Side-chain variants of a minibinder against a Mut7-C RNAse domain-containing protein

The starting design was a helical minibinder of 83 residues, modelled with its second and third helices against a Mut7-C RNAse domain-containing protein. All structures and effects on binding described here were computed predictions, not measurements.

Target sequence: MRERFVADSMLGTLAKWLRILGYDVLYFRQIRDEDLILTARKEGRILLTRDKELARKFENSLYIPYLSTKDQLRFVVKRFGLNADGFLSRCAIDNSPLERVPKEEVVGKVPEGVLERVDEFWRCPVCGRIYWRGTHVREMENWLRELGLI

Starting binder sequence: MKLTREDYEILYRGARGLDAERSIEKAVRVAEEHIPDDPRAARIVVQIFEEFFDFKFDGMEEAKEEIKELFREFIELAEEADQ

The two are predicted to dock like this:
Amino acid sequence: MRERFVADSMLGTLAKWLRILGYDVLYFRQIRDEDLILTARKEGRILLTRDKELARKFENSLYIPYLSTKDQLRFVVKRFGLNADGFLSRCAIDNSPLERVPKEEVVGKVPEGVLERVDEFWRCPVCGRIYWRGTHVREMENWLRELGLI
Amino acid sequence: MKLTREDYEILYRGARGLDAERSIEKAVRVAEEHIPDDPRAARIVVQIFEEFFDFKFDGMEEAKEEIKELFREFIELAEEADQ
């Protein structure tokens, strides 16, 4: 259905953006190449890497030739036909699906002005990070719009 | 070829917390075109993107100071390469 990925250590910010789009992306700050390939193979994930040699070792991989996150994201989105239908469905930090939470559960955890304007909240069940449609989400949308993704 | 005075001025603006998008784009091009064989340069650029994400999208104001420091380190690498 939806592609699943694993990203090498040089692609952490790309991994965050793909998660923001709702894609399941594994990312490890430190991992041996052999373990990275084993993870990709065992779970049927596409390996995203900036290492040409690693990309040659594993057929289900994509070599990412760009250092800029904007170019990386545009490249991956175009290569796999990705979309933003899953925007705000997954934690950018932990890769976990977000869960809807009642407004009363976030009292004291978000700025007071947010509670006055926003009725919908999501929470990562792993790290507890709370998401809502506010300024930061609008800036993310503007960034994605500049890239032609929405 | 060596970086121009204008190239360094744009990088220095990053080290002062100014013109973030332009200074980051300059650092990317310098890392890719002028010092492509130095893994330290790519690593610093990756770190700048991580801190910029934290600052811009997660509201972490302290990331701003980290970005300035990373630009200073990057400038030192660029100067070293130009010698």
């Amino acid at each position: 259905m939806r592609e699943r990925f694993v990203a090498d250590s040089m692609l952490g910010t790309l991994a965050k953006w793909l998660r923001i789009l709702g894609y399941d992306v594994l990312y490890f700050r430190q991992i041996r190449d052999e373990d990275l390939i084993l993870t990709a193979r065992k779970e049927g994930r596409i390996l995203l890497t900036r290492d040409k040699e690693l990309a040659r070792k594993f057929e289900n991989s994509l070599y990412i030739p760009y250092l800029s996150t904007k170019d990386q994201l545009r490249f991956v989105v175009k290569r796999f036909g990705l979309n933003a239908d899953g925007f705000l469905s997954r934690c950018a930090i932990d890769n976990s699906p977000l869960e809807r939470v009642p407004k009363e559960e976030v009292v004291g955890k978000v700025p007071e002005g947010v509670l006055e304007r926003v009725d919908e909240f999501w929470r990562c069940p792993v790290c507890g990070r709370i998401y809502w449609r506010g300024t930061h989400v609008r800036e993310m949308e503007n960034w994605l719009r500049e890239l032609g993704l929405i | 070829m060596k970086l121009t005075r204008e190239d360094y001025e744009i990088l220095y603006r990053g080290a002062r917390g100014l013109d973030a998008e332009r200074s980051i784009e300059k650092a990317v091009r310098v890392a890719e075109e002028h010092i492509p064989d130095d893994p330290r340069a790519a690593r610093i650029v990756v770190q700048i993107f991580e801190e910029f994400f934290d600052f811009k999208f997660d509201g972490m104001e302290e990331a701003k100071e980290e970005i300035k420091e990373l630009f200073r380190e990057f400038i030192e690498l660029a100067e070293e390469a130009d010698q």

Helix 3 supplied most of the interface. Its Phe53 lay against target Lys16, Trp17 and Ile20, and its Phe57 against target Trp17, Glu139, Met140 and Trp143. Around them, binder Asp54, Lys56 and Asp58 formed salt bridges with target Lys16, Glu139 and Arg129, respectively. Earlier in the helix, Val45 met target Leu67, Val46 met target Met10, and Phe49 met target Ser68 and Thr69. From helix 2, Val28 touched target Ser68, while Glu32 hydrogen-bonded to the backbone of target Leu67. Each round edited the best binder so far, termed the parent.

1. According to the prediction, the Val46→Trp + Lys56→His variant bound the target worse than the parent. It could not be placed reliably, so its contacts were unknown. Tryptophan may have been too bulky beside target Met10, and the shorter, mostly neutral histidine may have given up the salt bridge to target Glu139.

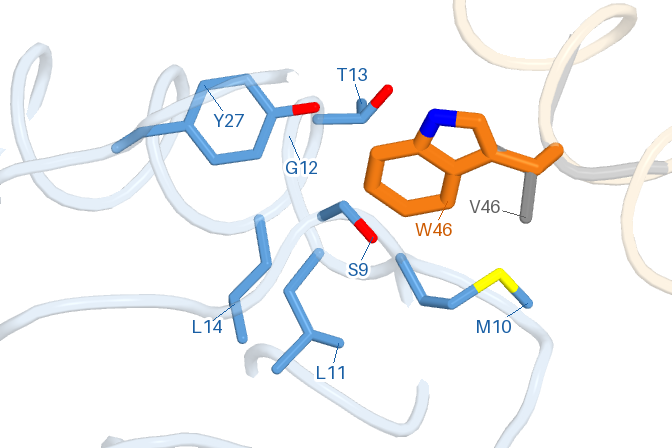
Val46→Trp overlaid on the parent's pose near target Met10, Gly12 and Thr13, with the old side chain gray, the new one orange and target residues blue. The close-ups each come from a single predicted structure, whose polar contacts are dashed; a bond that most other predictions lack is treated as absent in the text.

2. The modelled complex suggested that Val28→Ala + Phe49→Met tightened binding greatly, and this variant became the parent. Ala28 touched target Leu67 as well as Ser68, while Met49 kept target Ser68 but left Thr69. Binder Glu25 gained a hydrogen bond to target Ser68, although it also approached the like-charged target Asp71. A smaller residue and a more flexible one may have let both helices settle against this loop, but their contributions were not separated.

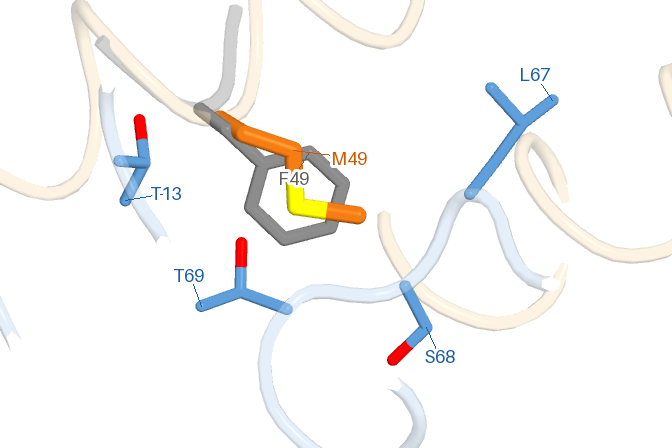
Phe49→Met with target Thr13, Leu67, Ser68 and Thr69.

3. The edit was Ala42→Leu, and the predicted hold on the target was far looser. Alanine in helix 3 had rested on target Leu67, which the larger leucine only grazed. Binder Val46 lost target Met10, and salt bridges to target Lys16 and Lys70 disappeared, although binder Phe57 gained contacts. The extra bulk probably disturbed the seating of the helix.

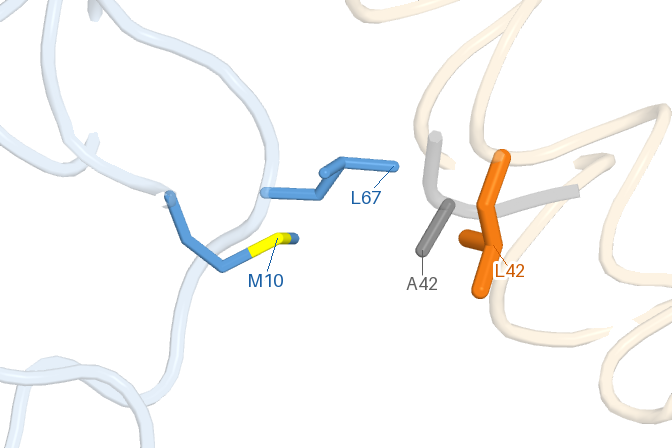
Ala42→Leu with target Met10 and Leu67.

4. Under Val46→Arg, predicted affinity fell sharply. Valine had lain against target Met10, whereas the variant had no dependable placement. A long, positively charged side chain appeared ill suited to this site.

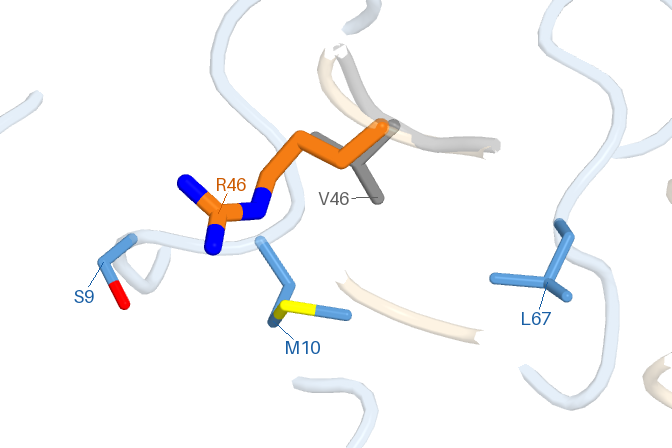
Val46→Arg overlaid on the parent's pose near target Ser9, Met10 and Leu67.

5. The Ala28→His + Phe57→Thr variant was predicted to bind far worse than the parent. No trustworthy complex emerged. Threonine would be unlikely to fill the space that phenylalanine occupied among target Trp17, Met140 and Trp143, and histidine may have crowded target Leu67 and Ser68.

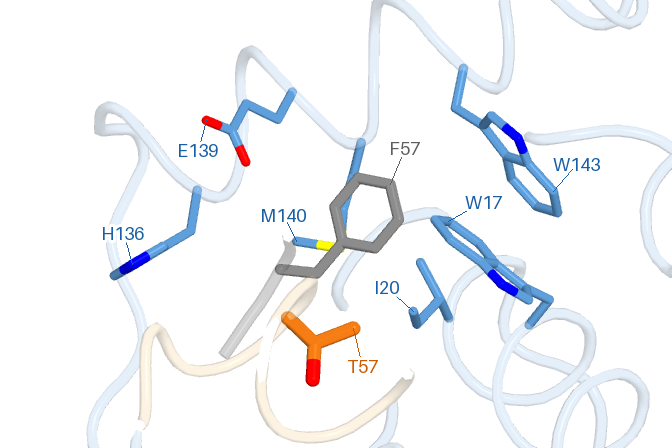
Phe57→Thr with target Trp17, Glu139, Met140 and Trp143.

6. Modelling suggested that Glu50→Trp loosened binding greatly. This helix 3 glutamate had only brushed target Thr13 and Tyr27, and the variant's position was uncertain, so the contacts did not explain the loss. Light contact need not imply room for an indole ring.

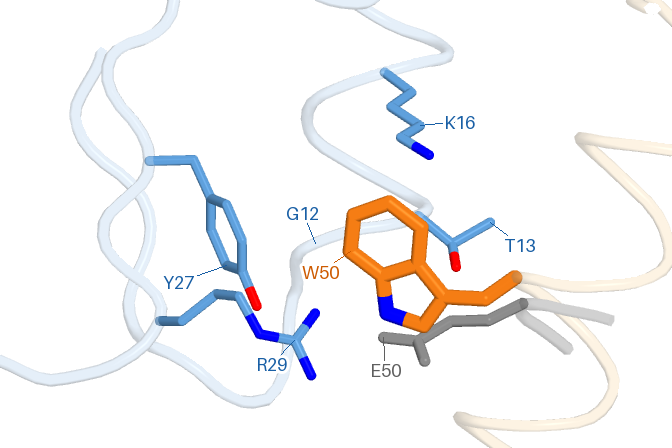
Glu50→Trp with target Thr13, Lys16, Tyr27 and Arg29.

7. With Glu25→Leu + Gly59→Arg, the computed hold on the target was much looser, and the binder found no reliable pose. Leucine could not reproduce the side-chain hydrogen bond from helix 2 to target Ser68. Arginine added bulk and charge to a binder loop where glycine had skimmed target His136. Either edit could have been responsible.

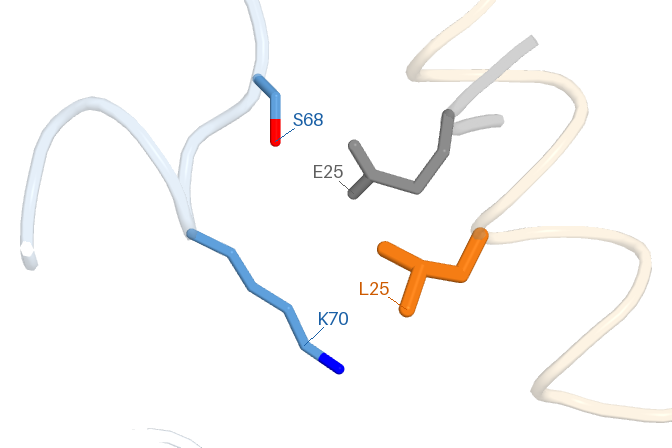
Glu25→Leu overlaid on the parent's pose near target Ser68 and Lys70.

8. Under Phe53→Trp, predicted affinity held about steady, and the parent was retained. Tryptophan kept target Lys16 and Trp17 but exchanged target Thr13 and Ile20 for Ala92 and Met140, while binder Asp54 lost its salt bridge. The site seemed to accept a larger aromatic ring, with gains and losses roughly cancelling.

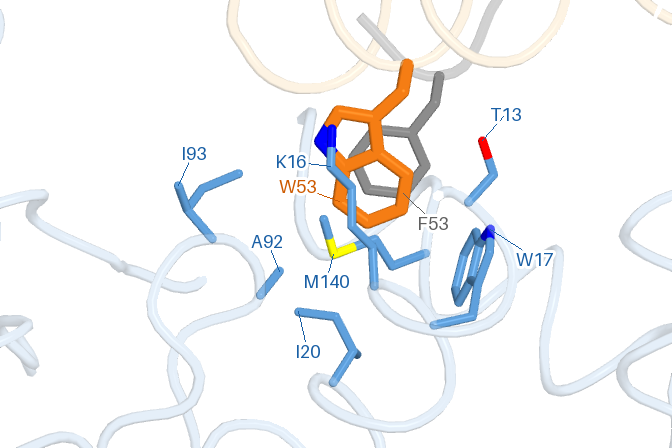
Phe53→Trp with target Lys16, Trp17, Ala92 and Met140.

9. According to the prediction, Glu32→Asp + Phe53→Leu bound far worse than the parent. Asp32 preserved the hydrogen bond to the backbone of target Leu67, but Leu53 lost target Trp17 and Ile20, keeping Thr13 and Lys16, and the binder shifted. Lost aromatic packing was a plausible cause, although the shorter aspartate may also have pulled helix 2 out of position.

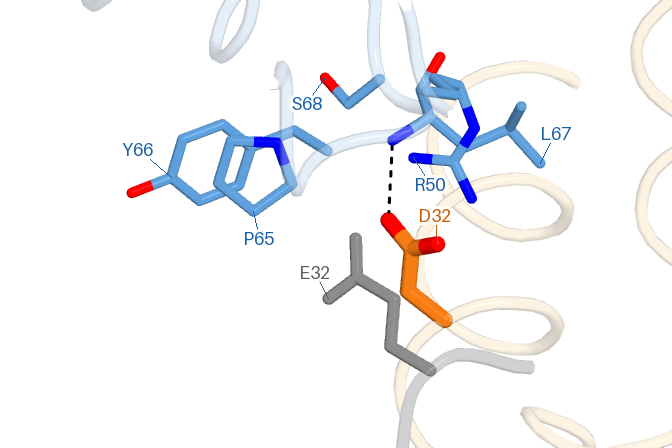
Glu32→Asp with target Tyr66, Leu67 and Ser68.

10. The modelled complex indicated that Asp58→Leu tightened binding, and the edit was carried forward. Aspartate at the end of helix 3 had formed a salt bridge with target Arg129. Leucine instead lay against that arginine and target Ile93, and hydrogen-bonded to the arginine through the backbone. Binder Phe53 also reached target Ala92. Covering nonpolar surface was apparently worth more here than an ion pair, which must compete with water.

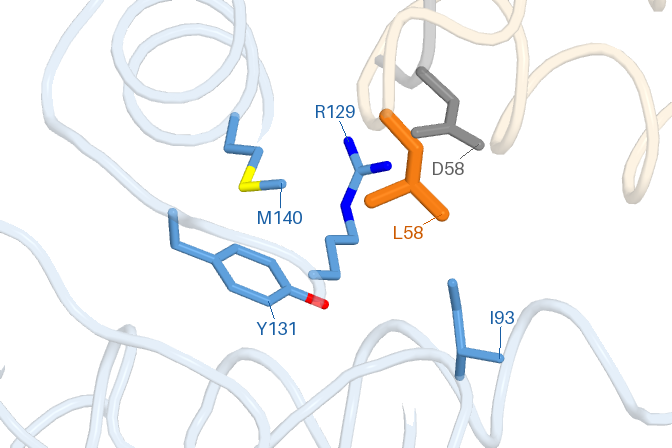
Asp58→Leu with target Ile93, Arg129 and Tyr131.

11. The edits were Phe53→Lys + Leu58→Val, and the predicted hold became far looser. The variant could not be positioned with confidence. Lysine would bring a charge to where the ring had met target Trp17 and Ala92, and the shorter valine might fall short of target Ile93.

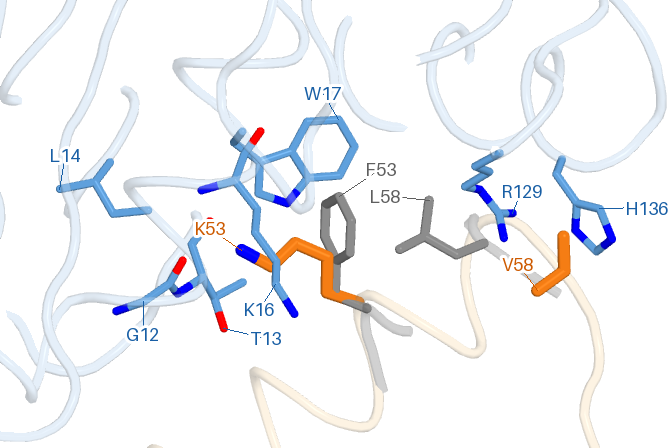
Phe53→Lys + Leu58→Val overlaid on the parent's pose near target Lys16, Trp17 and Arg129.

12. Under Phe53→Ser, computed affinity dropped steeply, and no credible pose remained. A small polar side chain presumably could not replace the ring's contacts with target Thr13, Lys16, Trp17 and Ala92. Unlike the paired edits, this round isolated the importance of binder position 53.

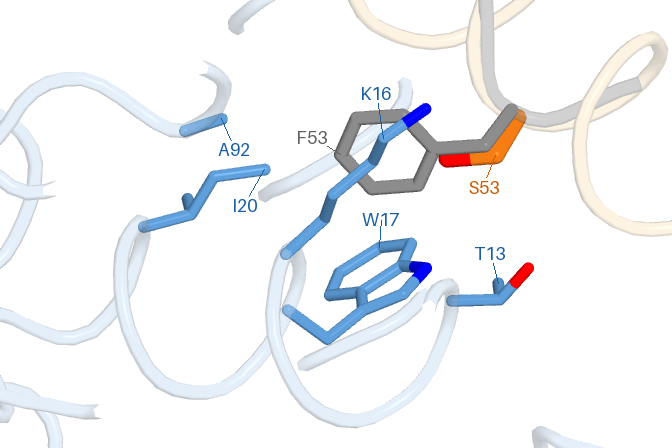
Phe53→Ser with target Thr13, Lys16, Trp17 and Ala92.

13. The Glu25→Thr + Phe57→Gln variant was predicted to bind much worse than the parent. Thr25 made no lasting contact in place of the hydrogen bond to target Ser68. Gln57 retained target Trp17 and Met140 but lost Glu139 and Trp143, and binder Glu32 lost its hydrogen bond to target Leu67. Both ends of the interface suffered, so neither edit could be blamed alone.

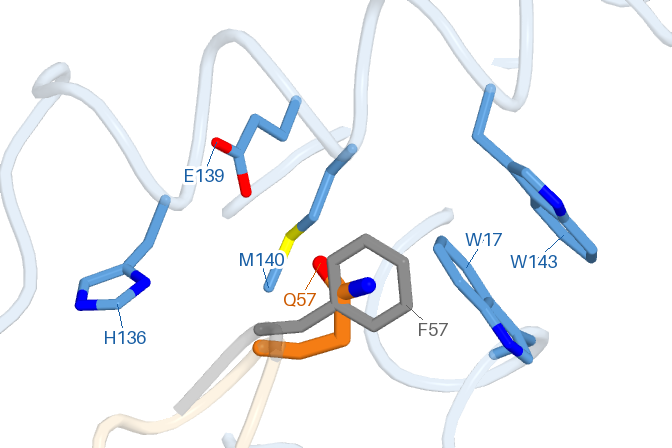
Phe57→Gln with target Trp17, Glu139, Met140 and Trp143.

14. The model suggested that Val46→Ser + Asp54→Trp loosened binding. Serine scarcely reached target Met10, against which valine had rested, and tryptophan replaced the salt bridge to target Lys16 with a glancing contact. Binder Glu50 paired with that lysine instead, apparently without making up the difference.

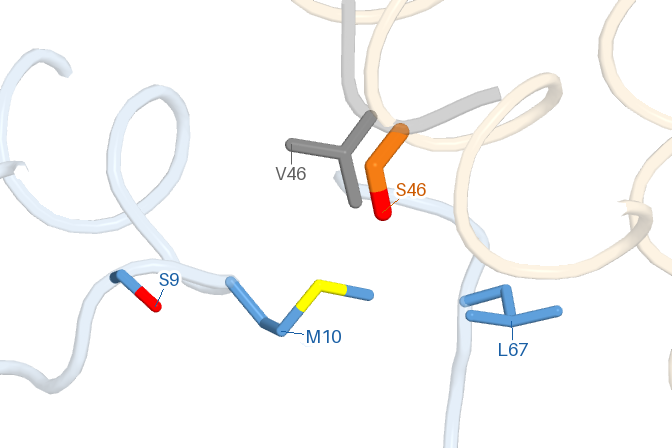
Val46→Ser with target Ser9, Met10 and Leu67.

15. With Ala28→Val + Val46→Glu, the predicted hold was tighter, and both edits passed into the parent. Glu46 kept the contact with target Met10 and added hydrogen bonds to the backbone of target Gly12 and Thr13 and to the Thr13 side chain. These residues begin a target helix, where free backbone amides commonly welcome a carboxylate. That reading would also fit the poorer results with arginine, tryptophan and serine here. However, the restored Val28 touched target Leu67 as well as Ser68 and may have contributed, while binder Glu25 lost its hydrogen bond.

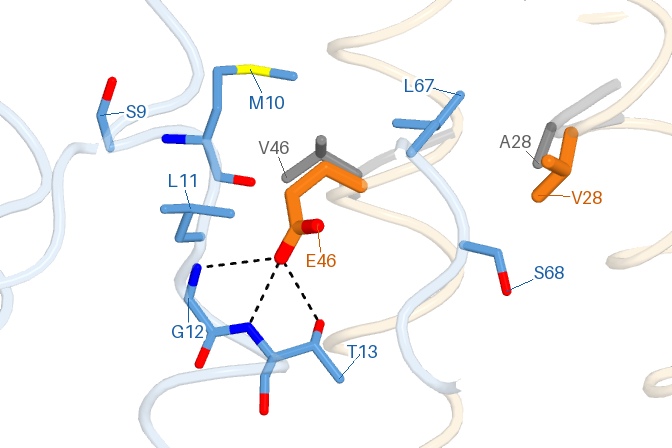
Ala28→Val + Val46→Glu with target Met10, Gly12, Thr13, Leu67 and Ser68.

16. Under Ala42→Ile + Phe57→Glu, expected affinity went down greatly. Isoleucine made only marginal contact with target Leu67, on which alanine had sat. Glu57 kept target Trp17 but lost Glu139, Met140 and Trp143. A carboxylate probably suited neither that nonpolar patch nor its acidic neighbor, while bulk at binder position 42 recalled round 3.

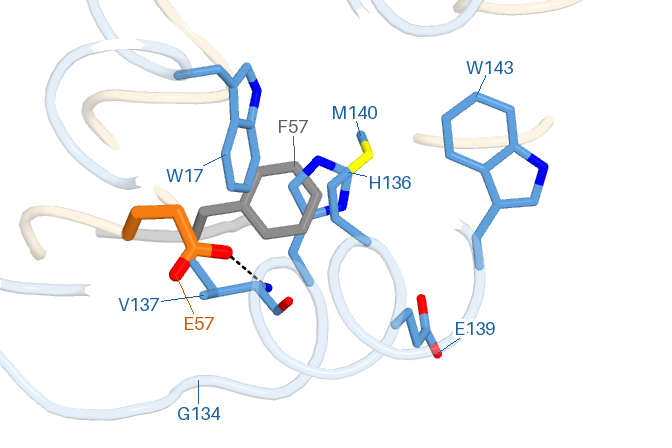
Phe57→Glu with target Trp17, Glu139, Met140 and Trp143.

17. According to the prediction, Ile35→Pro + Phe74→Leu bound far worse than the parent. Neither original residue had consistently touched the target. Pro35, in the loop after helix 2, now met target Leu67, but binder Val28 lost target Leu67 and Ser68, and binder Glu32 lost its hydrogen bond. Leu74 in helix 4 remained off the interface. The effect may have been indirect, through loop geometry or the binder's internal packing.

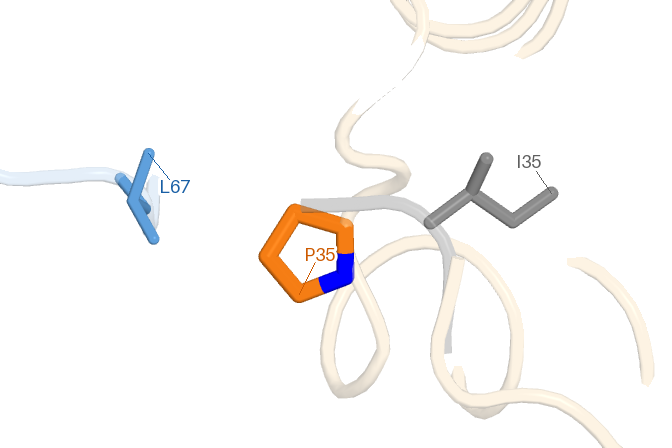
Ile35→Pro beside target Leu67, with the parent overlaid on the variant's pose.

18. The modelled complex suggested that Glu32→Trp loosened binding. Tryptophan spread across target Pro65, Tyr66 and Leu67 but gave up the hydrogen bond to the Leu67 backbone, and binder Ala42 lost its contact with that residue. Broader packing seemingly did not compensate for the polar anchor.

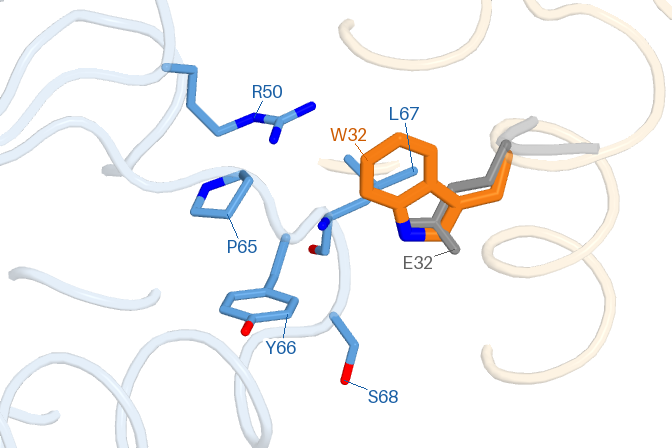
Glu32→Trp with target Pro65, Tyr66 and Leu67.

The highest-ranked design was the variant from round 15, which had a confidently modelled interface and was predicted to bind far better than the starting design. It carried Val46→Glu + Phe49→Met + Asp58→Leu, position 28 having returned to valine.

Final binder sequence: MKLTREDYEILYRGARGLDAERSIEKAVRVAEEHIPDDPRAARIVEQIMEEFFDFKFLGMEEAKEEIKELFREFIELAEEADQ

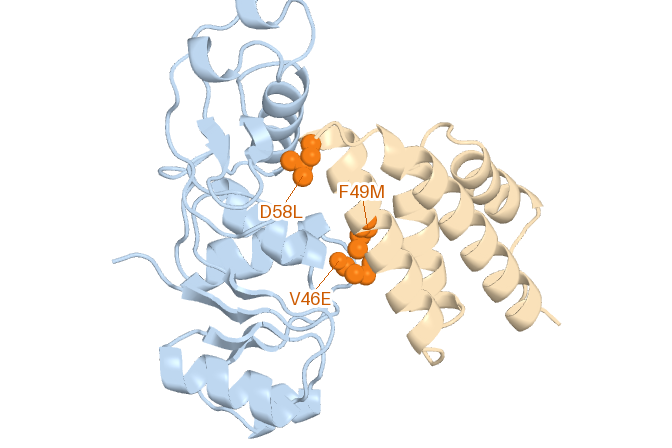
The final complex, with the target pale blue, the binder pale orange and the side chains that differ from the start as orange spheres.

The predictions favored a binder that presented two aromatic rings from helix 3 to the surface around target Trp17. Binder position 53 accepted phenylalanine or tryptophan. Position 57 did best as phenylalanine against target Met140 and Trp143, although its polar replacements were tested only alongside other edits. At position 58, leucine against target Ile93 and Arg129 was preferred to a salt-bridging aspartate.

The favored design also directed two carboxylates at the target's backbone, Glu46 at target Gly12 and Thr13 and Glu32 at target Leu67. Near that leucine, the better binders had alanine at 42, alanine or valine at 28 and methionine at 49, though neither Met49 nor Glu46 was tested alone. Salt bridges completed the final interface, joining binder Glu50 to target Lys16 and Arg29, binder Asp54 to target Lys16, and binder Lys56 to target Glu139. The predictions argued against removing either aromatic ring, enlarging position 42, placing arginine at 46 or tryptophan at 32 or 50, and assuming that residues away from the interface could be changed freely.